# A nanobody against a MoaD/ThiS family protein

An isoleucine stands among glycines at the C-terminal tail of the target, a bacterial MoaD/ThiS family protein. The site runs from this tail across neighbouring strands to a loop and a short helical stretch. No design here has been made or assayed; all structures and outcomes are computed.

Target sequence: MEVNLTIHGPIAGQVLRLNTSVQLQEQSTLAQLLKAARPQIGTDLSALLRKGSEHPVILLCGEYLELPTALDHPLKEGDEIVILQGIGGG

Starting nanobody: QVQLQESGGGLVQAGGSLRLSCAASGGTSSINVMAWFRQAPGKAREFAAGIRVSDGSTDYEDSVKGRFTISRDNAKNTMYLQMNSLKPEDTAVYYCAAIVYKYDYYTGVINAKPYWGKGTQVTVSS

Folding the sequences together gives this model.
């Protein structure tokens, strides 16, 4: 299945402006999406979010998801995931 | 609870300008960031511009940088978005957002929770 991932802001000291499609196995979760996108992100963002070291806004098709349960949220074909970190970080 | 009211939307020709306003009321002391998001027809809601309440630092999505300016009047708890050099692809419903950091004692996790306004329509004709 294919989903769309957008990441904006500083992650682990790097400002990201990522907008990409990611191929996933069926029944993949948000955490598995973030692991699959490690080459584009440059780190395991799912691990950082589990540790609570990053505090992004997480939207799935425009709907807010709360951590930590967001990481286990199942995805489906065509889902739009937006992760925004450090809004207003000058 | 934080309540947000947008205004200033409308119809404008390409190359024109609009100024959006967002007035915040209710539990405003807990707001860390105010932002504008936009949602074009058939697309997900996307970040456009944000401003940090504590120091006024700003951030912009690349597609609007240099054309849009976010600002805030602390005394009025009101945020503005000055939109210049508008293009048809800027057509969207624009939502004000107030982002509150919330700590969950049991999980030890901080969440950035958005509170949304009702949105204001911006239409840019060619």
């Amino acid at each position: 299945m294919e989903v769309n991932l957008t990441i904006h802001g500083p992650i682990a000291g790097q400002v990201l402006r990522l907008n990409t499609s990611v191929q996933l196995q069926e029944q993949s979760t948000l955490a598995q999406l973030l692991k699959a996108a490690r080459p584009q992100i440059g780190t395991d963002l799912s691990a950082l979010l589990r540790k609570g070291s990053e505090h992004p806004v997480i939207l799935l098709c425009g709907e807010y998801l709360e951590l930590p349960t967001a990481l286990d949220h199942p995805l489906k074909e065509g889902d739009e995931i937006v992760i925004l970190q450090g809004i207003g970080g000058g | 609870q934080v309540q947000l009211q947008e205004s200033g939307g409308g119809l404008v020709q390409a190359g024109g300008s609009l100024r959006l306003s967002c007035a915040a009321s209710g539990g405003t002391s807990s707001i860390n960031v105010m932002a504008w998001f936009r949602q074009a027809p058939g697309k997900a809601r996307e970040f456009a511009a944000g401003i940090r309440v504590s120091d006024g630092s700003t951030d912009y999505e690349d597609s609007v940088k240099g054309r849009f300016t976010i600002s805030r009047d602390n005394a009025k708890n009101t945020m503005y978005l000055q939109m210049n050099s508008l293009k048809p692809e800027d057509t969207a419903v624009y939502y004000c957002a107030a982002i509150v950091y919330k700590y969950d004692y049991y999980t030890g996790v901080i969440n950035a929770k958005p509170y949304w306004g009702k949105g204001t329509q911006v239409t840019v004709s060619s």

Numbering is sequential along each chain, not by an antibody scheme. Each step makes one edit to the reference, the best nanobody so far, and an edit is carried forward only if it improves on that design.

## CDR3 along the strand and loop

The interface after A112M is predicted to be far less stable. The binder's Ala112 rests against target Val57, and with methionine the complex can no longer be modelled reliably. The space probably suits only a very small side chain.

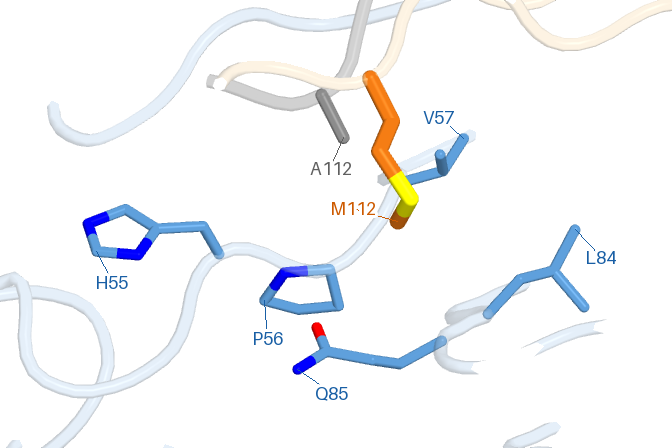
A112M near target His55, Val57 and Leu84, with the old side chain gray, the new one orange and target residues blue. Throughout, dashed lines are the polar contacts of just the one model drawn; the text follows the consensus of the predictions, so the two can differ.

The V109I edit boosts predicted affinity and becomes the reference. The binder's Val109 lies against target Leu67, whereas isoleucine meets target Pro68. The extra carbon may improve the nonpolar fit to the proline ring.

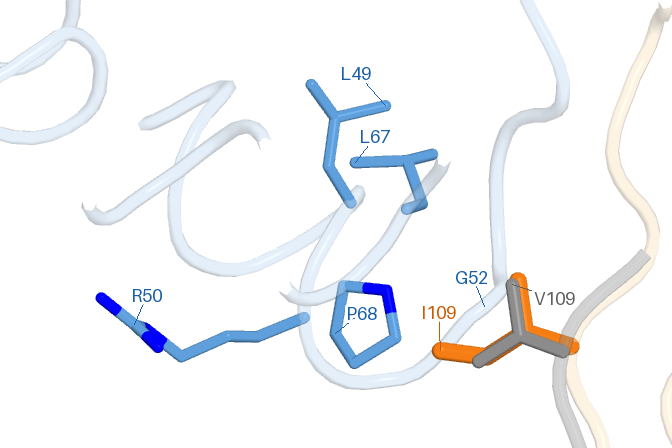
V109I beside target Leu67 and Pro68.

The I110Q variant's affinity is estimated to be far below that of the reference. The binder's Ile110 leans on target His55; glutamine gives up that contact and shows backbone hydrogen bonds to target Ser53 and His55. These apparently cannot make up for a nonpolar side chain against the histidine ring.

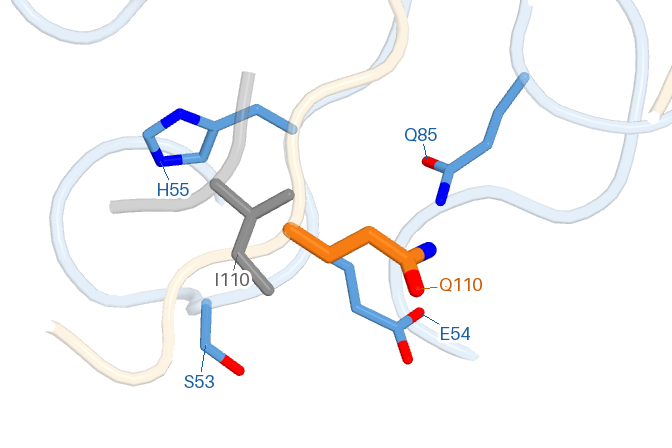
I110Q with target Ser53 and His55.

## CDR2 at the tail

For G50E, expected affinity is much lower. The binder's Gly50 just grazes target Ile87, and the glutamate variant finds no dependable placement. A long, charged side chain likely crowds the tail and suits its isoleucine poorly.

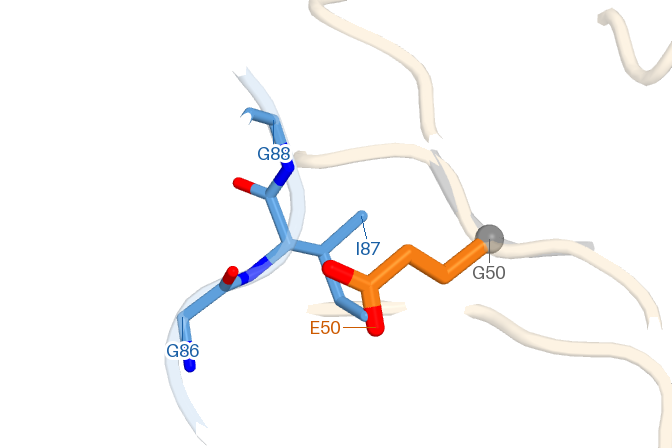
G50E laid onto the earlier pose, near target Gly86, Ile87 and Gly88.

The modelled interface after R52M is much less stable. In the reference, the binder's Arg52 only brushes target Ile87, yet methionine leaves the binding arrangement uncertain. So faint a contact does not explain so large a loss.

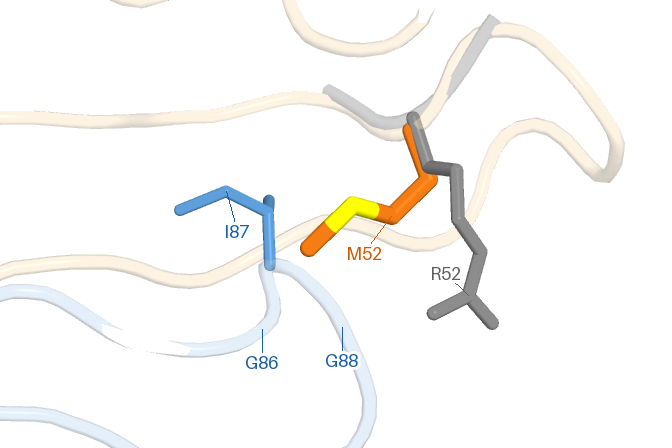
R52M laid onto the earlier pose, beside target Ile87 and Gly88.

## CDR3 at the target's tyrosine

The K113Y edit severely compromises predicted affinity. The binder's Lys113 lies against target Tyr64, and so does the new tyrosine, so the contacts leave the result unexplained. One possibility is that lysine's positive charge suits the aromatic ring and nearby target Glu66.

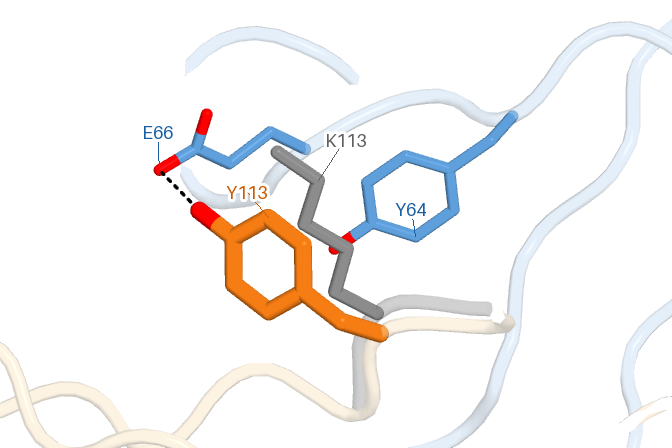
K113Y with target Tyr64 and Glu66.

The P114M variant's affinity is estimated to be much lower than the reference's. The binder's Pro114 nestles against target Val57 and Tyr64, while methionine yields no trustworthy complex. Proline may both fit this spot and hold the CDR3 backbone in shape.

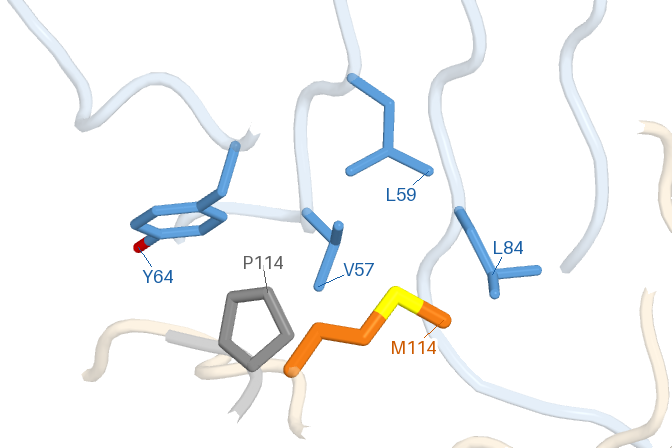
P114M near target Val57, Leu59 and Tyr64.

## CDR2 at the polar patch and the tail

With D59S, computed affinity falls steeply. The binder's Asp59 hydrogen-bonds to target His8, forms a salt bridge with target Arg17, and touches both His8 and the tail's Ile87. The serine variant cannot be placed with confidence, probably because a short, neutral side chain cannot replace the carboxylate.

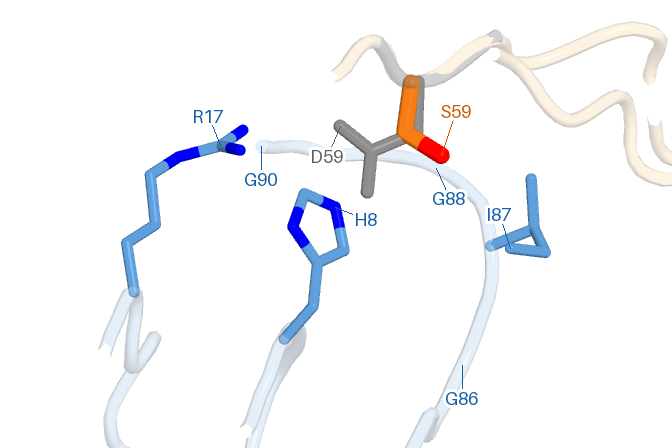
D59S laid onto the earlier pose, with target His8, Arg17 and Ile87.

The interface after S57G is predicted to be more stable, and this design, which retains V109I, becomes the reference. The binder's Ser57 hydrogen-bonds to the backbone of target Gly88 in the starting design but by now only skims that residue, as does the glycine. The contacts do not account for the gain; glycine's backbone freedom might ease the CDR2 turn.

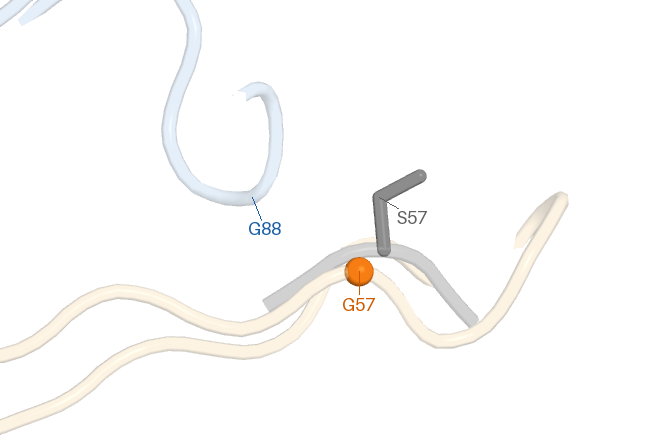
S57G beside target Gly88.

The G57A edit reduces predicted affinity. The binder's Gly57 lightly touches target Gly88, and alanine brushes Gly89 as well, while elsewhere the binder's Phe37 loses contact with target Leu59. Since both serine and alanine trail glycine, even a small side chain may shift the fit unfavorably.

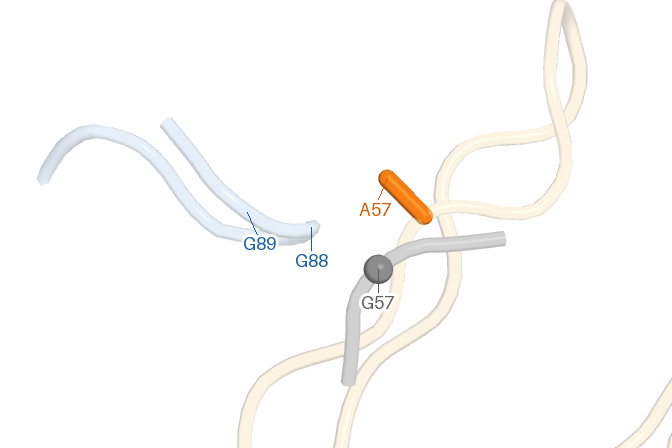
G57A beside target Gly88 and Gly89.

## The CDR3 contact stretch

The P114I variant's affinity is estimated to be far lower than that of the reference. The binder's proline fits against target Val57 and Tyr64, but isoleucine leaves the complex unresolved. As with methionine, being hydrophobic seems insufficient without the compact ring.

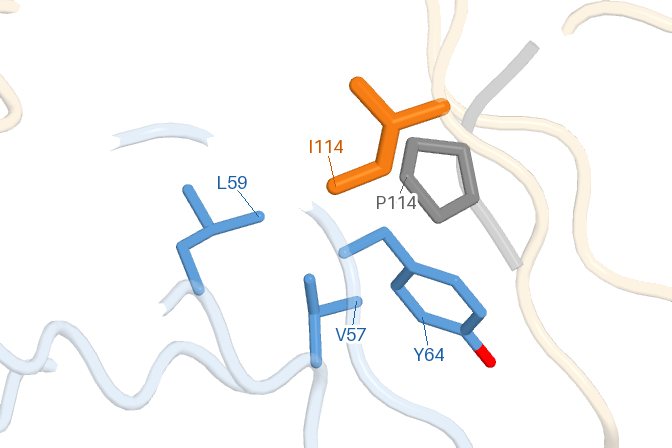
P114I near target Val57, Leu59 and Tyr64.

For I110K, predicted affinity is much lower. The binder's Ile110 rests on target His55 and hydrogen-bonds to it through its own backbone; with lysine, no reliable arrangement emerges. Together with glutamine, this suggests that long, polar side chains are a poor match here.

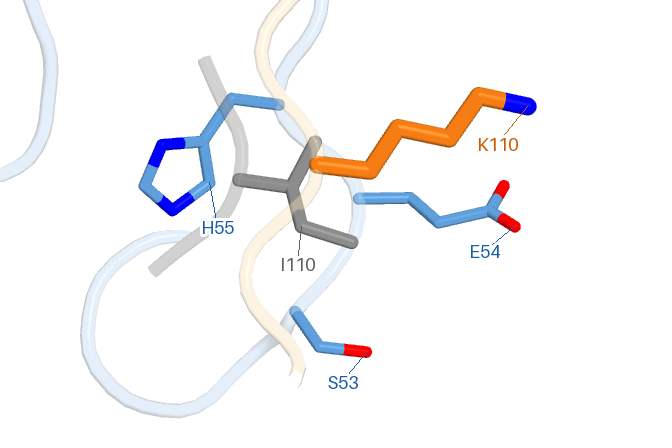
I110K with target Ser53, Glu54 and His55.

The interface after A112V is expected to be far less stable. The binder's alanine sits against target Val57, and the valine variant has no convincing placement. Valine is a more modest enlargement than methionine, so there is probably little room beyond a methyl group.

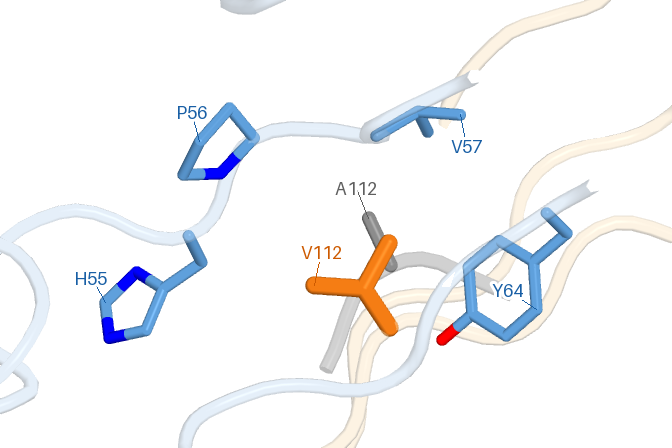
A112V among target His55, Pro56, Val57 and Tyr64.

The I109T edit sharply weakens predicted binding. The binder's Ile109 contacts target Pro68, whereas threonine leaves the position of the nanobody in doubt. Threonine is about the size of the original valine, which points to its hydroxyl as a likely liability on this nonpolar patch.

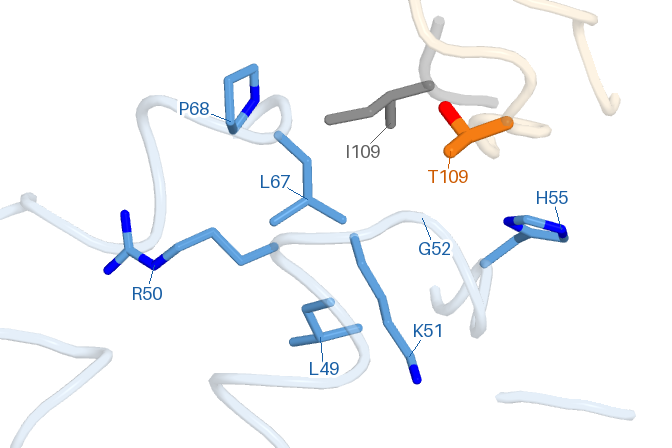
I109T laid onto the earlier pose, near target Leu67 and Pro68.

The P114R variant's affinity is estimated to be far below the reference's. Arginine replaces the binder proline that meets target Val57 and Tyr64, and the model cannot settle on a complex. Charge may add a penalty, but the loss of the ring is what all the replacements share.

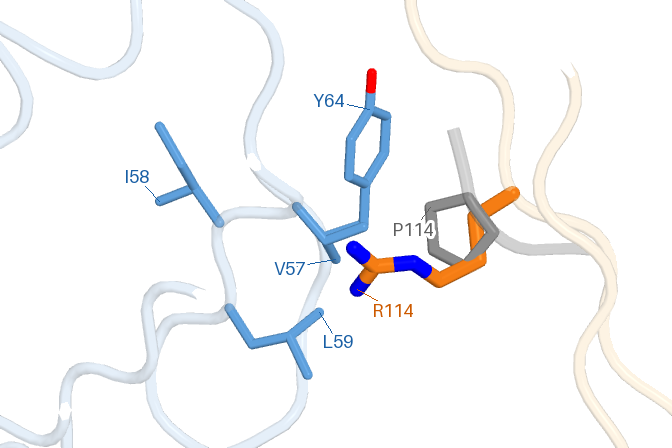
P114R laid onto the earlier pose, with target Val57, Leu59 and Tyr64.

With N111G, computed affinity drops greatly. The binder's Asn111 lies against target Glu66 and Leu67 and hydrogen-bonds to the Leu67 backbone, while glycine gives no credible bound structure. Removing the side chain probably removes an anchor and loosens the loop.

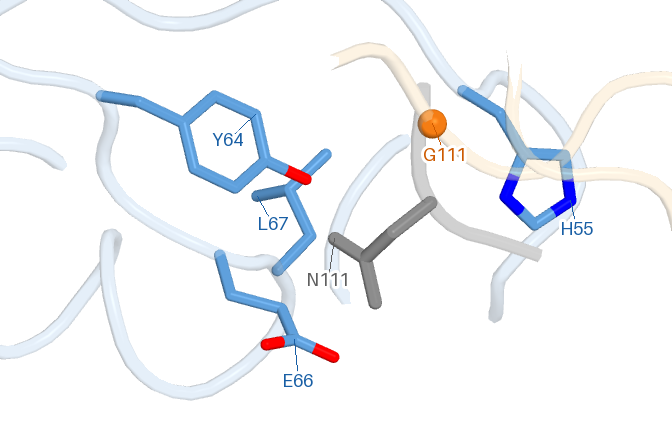
N111G beside target Glu66 and Leu67.

The modelled interface after I109L is about as stable as before, so isoleucine stays. The binder's Ile109 contacts target Pro68; leucine reaches both Leu67 and Pro68, but the binder's Ile110 loses its backbone hydrogen bond to target His55. The gain and loss may offset each other.

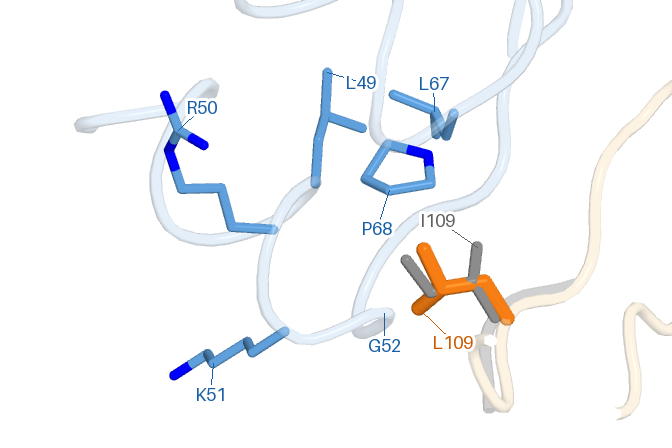
I109L with target Leu67 and Pro68.

## CDR2 beside the tail's backbone

The G50K edit heavily compromises predicted affinity. Where the binder's Gly50 only grazes target Ile87, lysine hydrogen-bonds to the backbone of target Gly86, and the binder's Ile99 gains a contact with Ile87. New contacts need not mean a better design. With both charges faring poorly, the likely trouble is bulk or buried charge beside the tail.

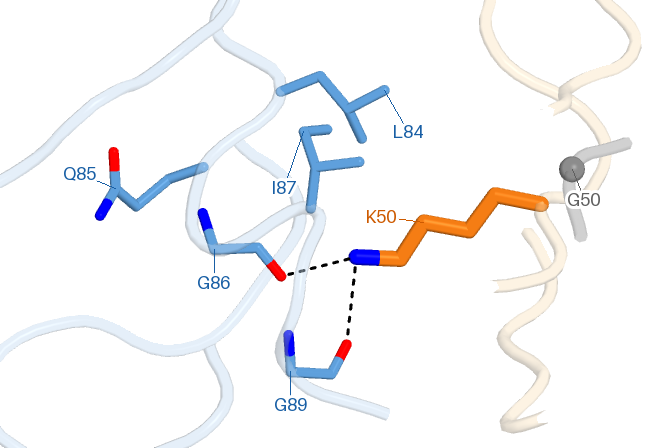
G50K near target Gly86, Ile87 and Gly89.

## What this target wants from a binder

The best design carries V109I and S57G. It is predicted to bind far better than the starting nanobody, with moderate confidence in the modelled interface.

Final nanobody: QVQLQESGGGLVQAGGSLRLSCAASGGTSSINVMAWFRQAPGKAREFAAGIRVSDGGTDYEDSVKGRFTISRDNAKNTMYLQMNSLKPEDTAVYYCAAIVYKYDYYTGIINAKPYWGKGTQVTVSS

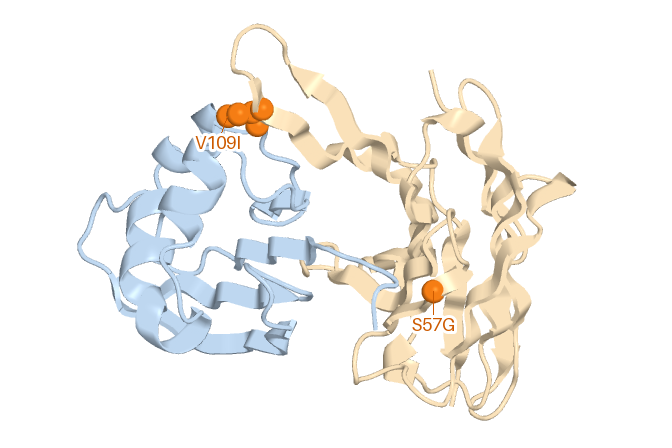
The final complex, with the target pale blue, the binder pale orange and the side chains that differ from the start as orange spheres.

The predictions favor a closely fitted CDR3. Binder position 109 suits isoleucine or leucine against target Pro68, and position 110 a nonpolar isoleucine against target His55. The binder's Asn111 supplies a hydrogen bond to the target's Leu67 backbone. Its small Ala112 fits target Val57, its Lys113 lies along target Tyr64, and its rigid Pro114 meets both.

In CDR2, the predictions favor Asp59 facing target His8 and Arg17, glycine at positions 50 and 57 beside the tail, and, for less clear reasons, Arg52. The binder's Val33, Phe37, Phe47 and Trp116 collectively cover target Leu59, Leu84 and Ile87, and its Asp62 also pairs with target Arg17, though no edit probes these positions.

The predictions argue against polar side chains at binder positions 109 and 110, extra bulk at 112, tyrosine at 113, long charged residues at 50, and giving up Asp59, Asn111 or Pro114.